Client: How does a nanobody grip a site where greasy strand residues lie beside acidic side chains? My target is a lipocalin-like domain-containing protein from Pedobacter.

Target: MKSALKILFVLLVVLTSSCKKEFKETQEKMALLTKRSGWITLKVEKKSSTGTWLDITGTPLPHEKDNALIFDPWYKWAIDAGLLKLPGDAQIIAYGSWSFVDKGIQIEEGNLMEINELTETSLIVIVNSTTESFRYTYGHP

Starting nanobody: DVQLQESGGGLVQAGGSLRLSCAASGSLSRFASVGWWRQAPGKEREFVARIVSTGRTDLADSVKGRFTISIDSAENTLALQMNRLKPEDTAVYYCFAKKLPPYWGQGTQVTVSS

The predicted pose of the binder on its target:
């Protein structure tokens, strides 16, 4: 018979190893997501009735080309109007709070942004409503 | 969770008028901007009109003088009044709210017959 002490020790080692891995993965995601340069929109897609992604990006307005989505490590997000903004427009054009959840980024008073990809150069998220799905591709400026 | 719902689309003869509405489940004052885009068959989605948080409005050159954008605070709706409609205004019109994530409505069809 295995001793209860050996079983308890193995369980403790497994539990602590899982916590270290989850913490490290969260720290890596935080570092990638909160890069100070922020994220510019490269592509917007809508899921068709047949399940394919249709590009609906369009041409941005000239003064919005350098709008950047910024996440900070204190769980705040902002959309910065960049350097091309029109005189009289606000520099921070939207802001709020966010958190990590299992599938991605939860926006306070907003939809879940499911992370499809998060790398040094790319953030791809999927946003689902009751009737439609959108995919947003971001890069760095 | 924010949702946008357009209404008011339909078929109209050239020279006629339509009024589109967009109802939001959240306060429109919480968006950096709200507006309308449209997409005709075989074309890219194009900007039509918006209101920014300071109240300034922008309109595409192709619709200036014919379209008016407004917010009804009491009803929490965005409106697009479209006058002197032309066949080239035929498109699906989408309500758009600039927040995170950006929100699009499902679209409403506007068809202008000659």
């Amino acid at each position: 018979m295995k001793s209860a002490l050996k079983i308890l020790f193995v369980l403790l080692v497994v539990l602590t190893s899982s916590c270290k891995k989850e913490f490290k993965e969260t720290q890596e995601k935080m570092a990638l997501l909160t890069k100070r340069s922020g994220w510019i929109t490269l592509k917007v897609e809508k899921k068709s009735s047949t399940g394919t992604w249709l590009d609906i990006t369009g041409t941005p307005l000239p003064h919005e080309k350098d709008n950047a989505l910024i996440f900070d490590p204190w769980y705040k997000w902002a959309i910065d109007a960049g350097l091309l903004k029109l005189p009289g427009d606000a520099q921070i054009i939207a802001y709020g709070s966010w958190s990590f959840v299992d599938k991605g980024i939860q926006i306070e008073e907003g939809n879940l942004m499911e992370i499809n990809e998060l790398t040094e150069t790319s953030l791809i998220v999927i946003v689902n409503s009751t009737t439609e799905s959108f995919r947003y591709t971001y890069g760095h400026p | 969770d924010v949702q946008l719902q357009e209404s008011g689309g339909g078929l109209v003869q050239a020279g006629g008028s339509l009024r589109l509405s967009c109802a939001a489940s959240g306060s429109l004052s919480r968006f950096a901007s709200v507006g309308w885009w449209r997409q005709a068959p075989g074309k890219e989605r194009e900007f039509v009109a918006r209101i920014v948080s300071t109240g300034r409005t922008d309109l595409a050159d192709s619709v200036k003088g014919r379209f008016t954008i407004s917010i009804d605070s009491a009803e929490n709706t965005l409106a697009l009044q479209m006058n002197r409609l032309k066949p080239e205004d035929t498109a699906v019109y989408y309500c758009f709210a600039k927040k995170l994530p950006p929100y699009w409505g499902q679209g409403t069809q506007v068809t202008v017959s000659s």

Consultant: It has to cover nonpolar surface without burying unpaired charges. Every structure and outcome here is computed, with nothing measured. Numbering is sequential along each chain, with no antibody scheme. Each trial makes substitutions in the best binder so far, called the reference.

Client: Take K to S at position 98 and P to Y at 102, in CDR3. K98 pairs with target E64 and rests on I93; P102 lies against target Y136, hydrogen-bonding through its backbone.

Consultant: Predicted binding is weaker than for the starting design. No reliable pose emerges; losing the salt bridge or proline's rigidity could be responsible.

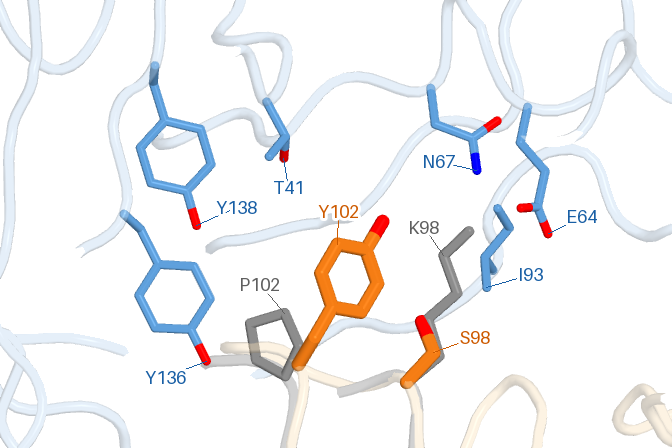
Positions 98 (K to S) and 102 (P to Y) near target E64 and Y136, with old side chains gray, new ones orange and target residues blue. Here and below, any dashes link polar atoms that lie close in one sampled model; a bond that most other predictions lack is treated as absent in the text.

Client: What about D to G at position 58, in CDR2? D58 only grazes target H63.

Consultant: It scores below the reference, and its placement is uncertain. So faint a contact explains little, though the acid may matter, or glycine may loosen the backbone.

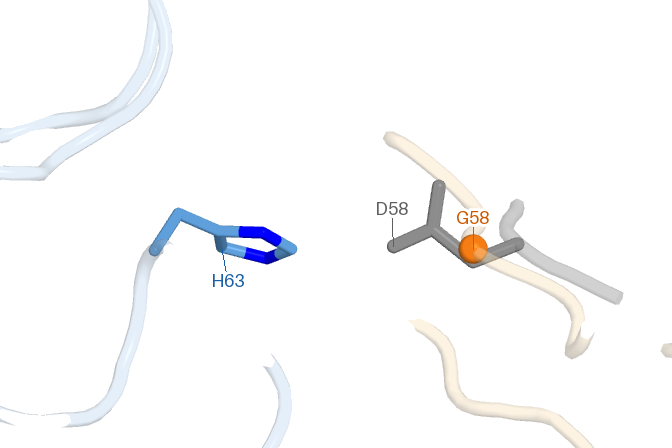
D to G at position 58, beside target H63.

Client: Consider S to Q at position 33, T to Q at 54, K to P at 98 and P to L at 101. S33 has no steady partner, T54 brushes target G88, K98 pairs with target E64, and P101 meets target N111 and V127.

Consultant: The predicted effect is negative. Without a dependable complex, no single substitution can be blamed.

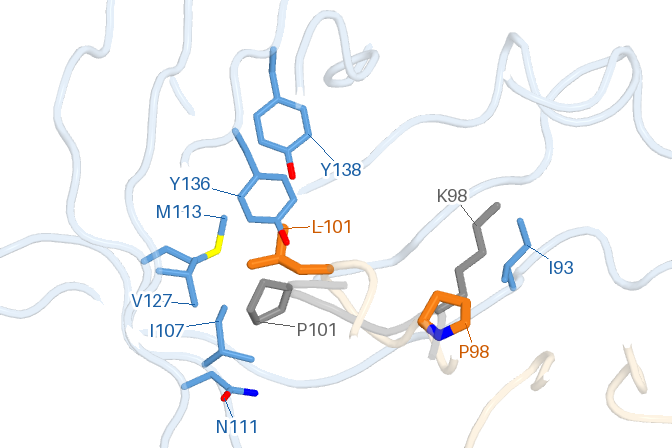
Positions 98 (K to P) and 101 (P to L), with target I93, N111 and V127.

Client: And T to S at position 54, R to L at 56, D to L at 58 and L to V at 100? T54 and D58 make light contacts, R56 pairs with target D89, and L100 nestles among target L69, F71, W77, I107 and M113.

Consultant: The set is predicted to be deleterious, with no settled pose. Valine may be too short for that hydrophobic pocket, but its effect isn't isolated.

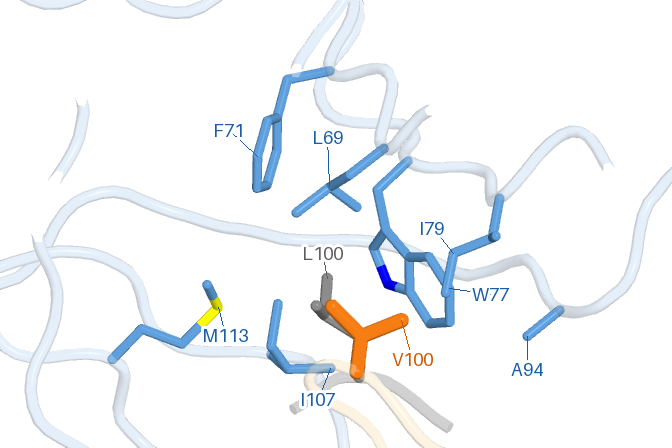
L to V at position 100, among target L69, W77 and I107.

Client: Suppose we combine T to R at position 54, R to K at 56, L to P at 100 and Y to S at 103. Besides the contacts just described, Y103 skims target G110 and N111.

Consultant: This scores below the reference and cannot be placed reliably. Proline might distort CDR3 at the pocket, among other possibilities.

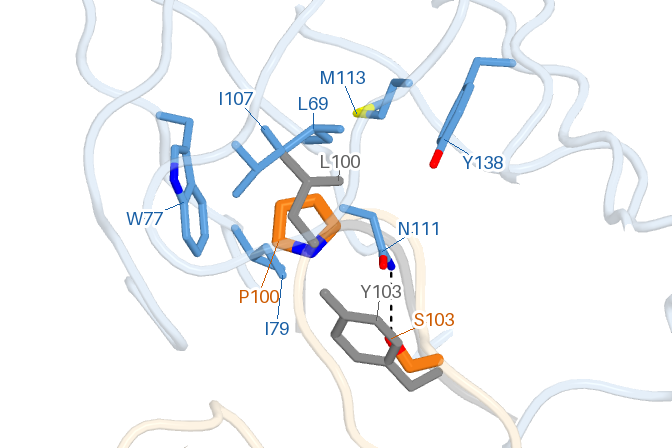
Positions 100 (L to P) and 103 (Y to S), with target W77 and N111.

Client: What of L to W at position 100, in the pocket, with Y to L at the lightly engaged 103?

Consultant: Predicted binding weakens, so the starting design remains the reference. The geometry is unresolved, though tryptophan may be too bulky.

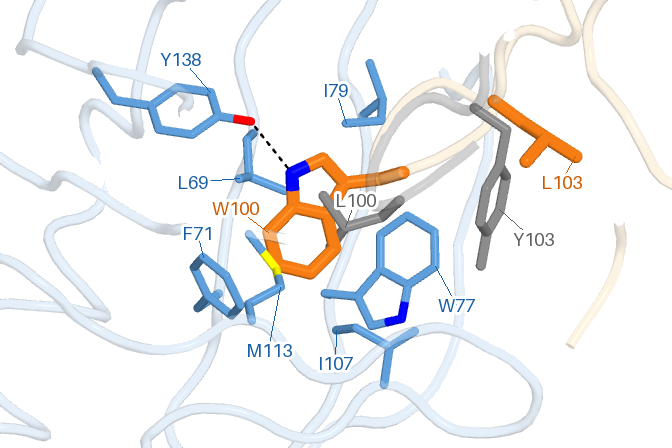
Positions 100 (L to W) and 103 (Y to L), with target L69, W77 and I107.

Client: And P to L at position 101 alone, where proline meets target N111 and V127?

Consultant: Predicted binding is far stronger, and this becomes the reference. L101 lies against target M113 and Y136, while binder D58 gains target L61 and binder K99 gains target W77. Binder D1, R30 and R45 lose their respective contacts with target N111, E109 and I56, and R45 nears the like-charged target K46. Leucine probably reaches nonpolar surface that proline cannot. Its earlier setback therefore seems due to the accompanying substitutions.

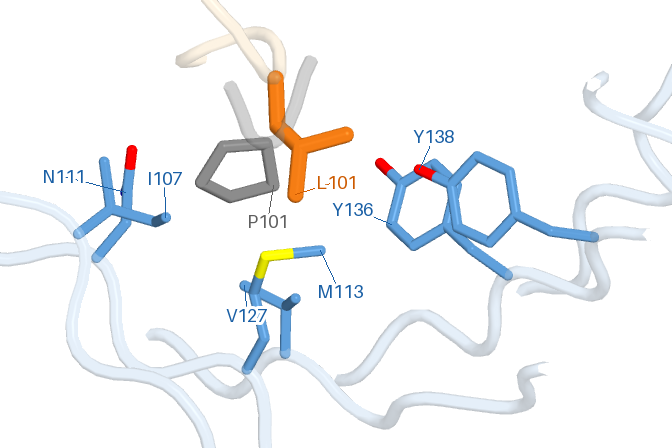
P to L at position 101, near target M113, V127 and Y136.

Client: How about S to D at position 53, a CDR2 residue without a lasting contact?

Consultant: It is predicted to be neutral and isn't kept. D53 merely brushes target I93, probably too little to matter.

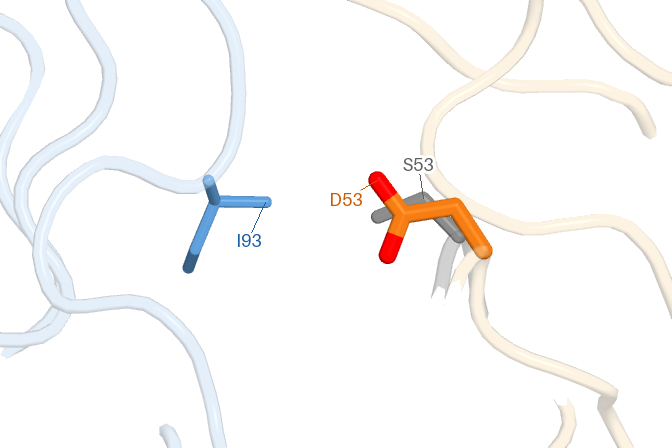
S to D at position 53, near target I93.

Client: Take R to G at position 56 and L to I at 100. R56 now meets target L86 and D89; L100 contacts target L69, W77 and I107.

Consultant: The pair scores far below the reference, with no trustworthy pose. Isoleucine branches nearer the backbone and may fit poorly, though glycine could also unsettle CDR2.

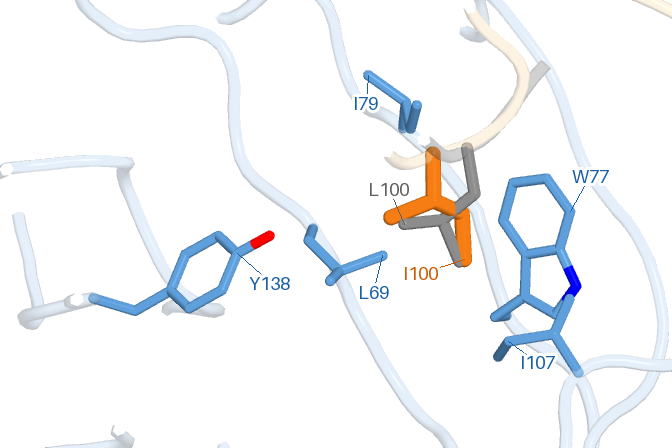
L to I at position 100, among target L69, W77 and I107.

Client: What about R to K at position 50, K to W at 99, L to M at 101 and P to I at 102? On the target, R50 bonds to H63 and E64, K99 meets W77 and the Y95 backbone, L101 covers M113 and Y136, and P102 grazes Y136.

Consultant: The predicted effect is strongly negative. No clear arrangement emerges; perhaps so much change disrupts the fit of CDR3.

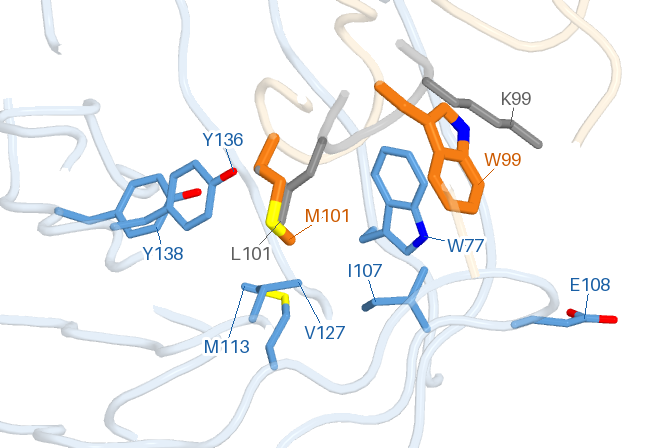
Positions 99 (K to W) and 101 (L to M), with target W77, M113 and Y136.

Client: And R to F at position 50, R to K at 56, L to F at 100 and P to N at 102? Their target partners include E64, D89, the pocket and Y136, respectively.

Consultant: Predicted binding is much weaker, and the pose is uncertain. Phenylalanine might crowd the pocket, but the other substitutions could contribute.

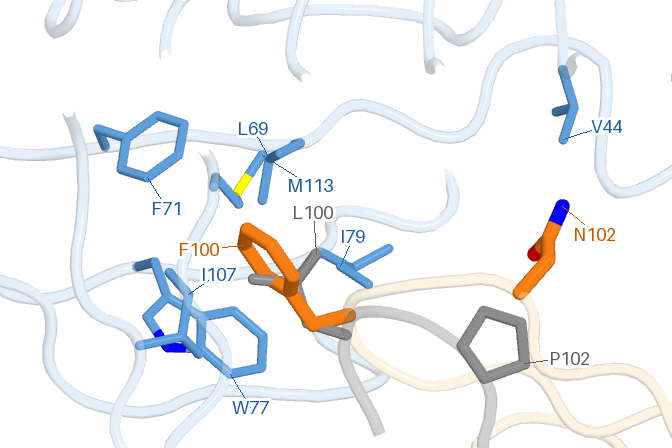
Positions 100 (L to F) and 102 (P to N), with target L69, W77 and I107.

Client: Consider A to R at position 32 in CDR1, R to T at 56, D to F at 58 and Y to I at 103. A32 touches target I93, R56 target L86 and D89, and D58 target L61; Y103 hydrogen-bonds to target N111.

Consultant: This is predicted to be strongly deleterious. R32 contacts target I93 and A94, F58 covers target L61 and H63, T56 disengages, and I103 loses the hydrogen bond. Binder R30 and R45 gain salt bridges to target E109 and E132. Losing the acid at 58 or the bond at 103 may outweigh those gains.

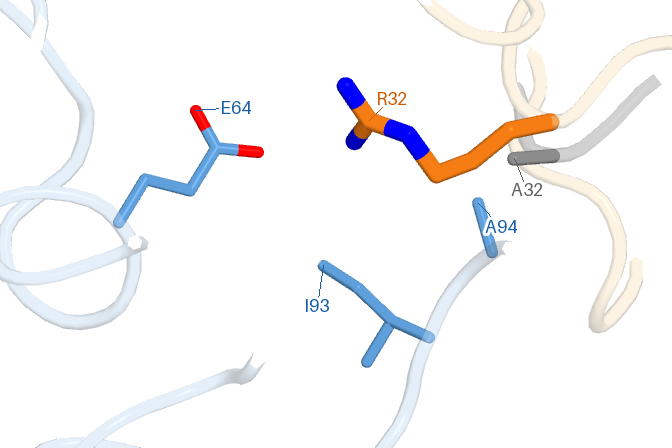
A to R at position 32, near target E64, I93 and A94.

Client: What of R to H at position 50 with D to E at 58? R50 hydrogen-bonds to target H63 and pairs with E64; D58 rests on target L61.

Consultant: The pair scores above the reference and replaces it. H50 only skims target L61 and E64, while E58 hydrogen-bonds to target H63. Glutamate's longer reach may let it take over that bond, though neither substitution is tested alone.

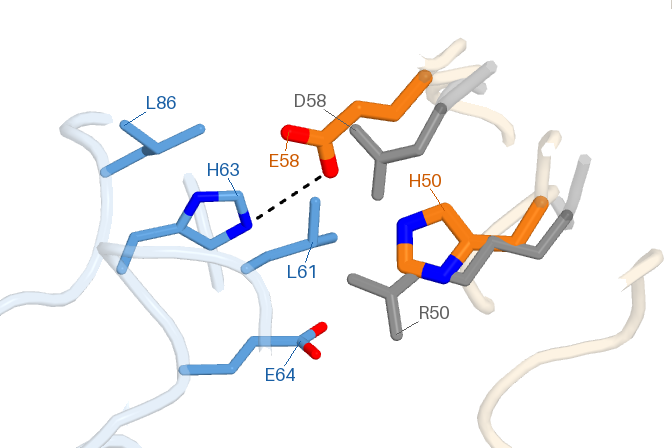
Positions 50 (R to H) and 58 (D to E), with target L61, H63 and E64.

Client: Then H back to R at position 50, V to T at 52, K to R at 99 and L to F at 101? H50 makes faint contacts, V52 nothing steady, K99 meets target W77, and L101 target M113 and Y136.

Consultant: Predicted binding is weaker, so the reference stays. R50 regains its bonds, T52 stays free, R99 bonds to the target's Y95 backbone, F101 adds target N111 and V127, and binder L100 adds target I79. These extra contacts don't explain the decline.

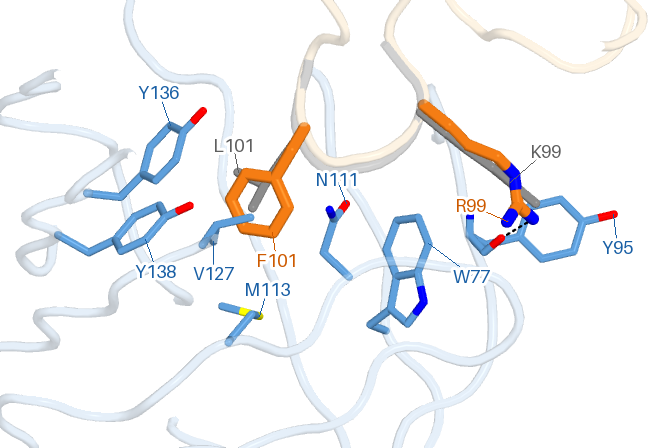
Positions 99 (K to R) and 101 (L to F), with target W77, Y95 and M113.

Client: And A to S at position 32, V to T at 52, S to D at 53 and R to T at 56? A32 touches target I93, R56 pairs with target D89, and the others lack steady partners.

Consultant: The predicted effect is positive, and all are kept. S32 grazes target I93 and A94, while T52, D53 and T56 make no stable contact. Binder W37 gains target G58, T59 and P60, and binder R45 is no longer close to target K46. The framework may be seating better, with no single substitution earning the credit.

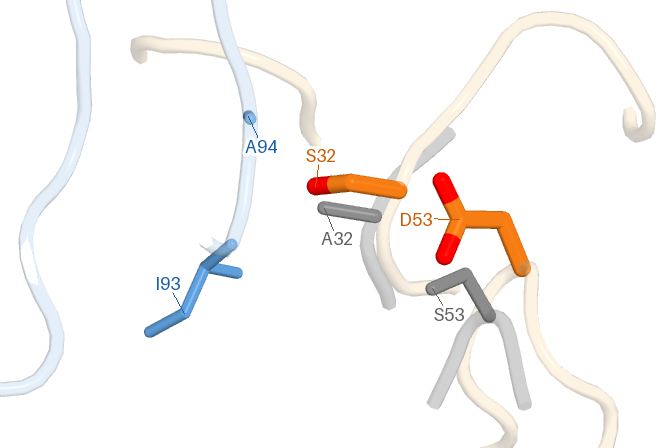
Positions 32 (A to S) and 53 (S to D), near target I93 and A94.

Client: Which design is best overall?

Consultant: That one, with a confidently modelled interface and far stronger predicted binding than the start. It carries S32, H50, T52, D53, T56, E58 and L101.

Final nanobody: DVQLQESGGGLVQAGGSLRLSCAASGSLSRFSSVGWWRQAPGKEREFVAHITDTGTTELADSVKGRFTISIDSAENTLALQMNRLKPEDTAVYYCFAKKLLPYWGQGTQVTVSS

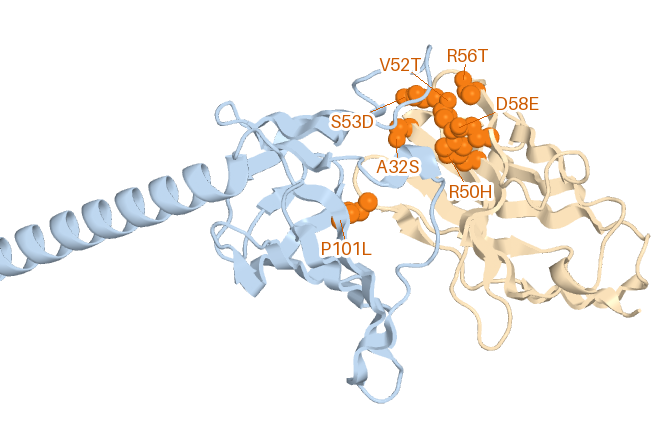
The final complex, with the target pale blue, the binder pale orange and side chains differing from the start as orange spheres.

Client: So what does this target want?

Consultant: The predictions favor neighboring leucines in CDR3: L100 against target L69, W77 and I107, and L101 against target M113 and Y136, with binder K99 lying on target W77. Framework aromatics extend the interface, W37 and F47 along the target's G58 to L61 loop and W104 on target F134. Binder R45 and F47 add backbone hydrogen bonds to target T59. In CDR2, the predictions favor H50 together with a glutamate at 58 that reaches target H63, despite the target acids nearby.

They argue against glycine at 58 and against replacing L100, although every such replacement comes with other substitutions. Avoid collecting salt bridges for their own sake: the best predicted design does without those from binder positions 50 and 56.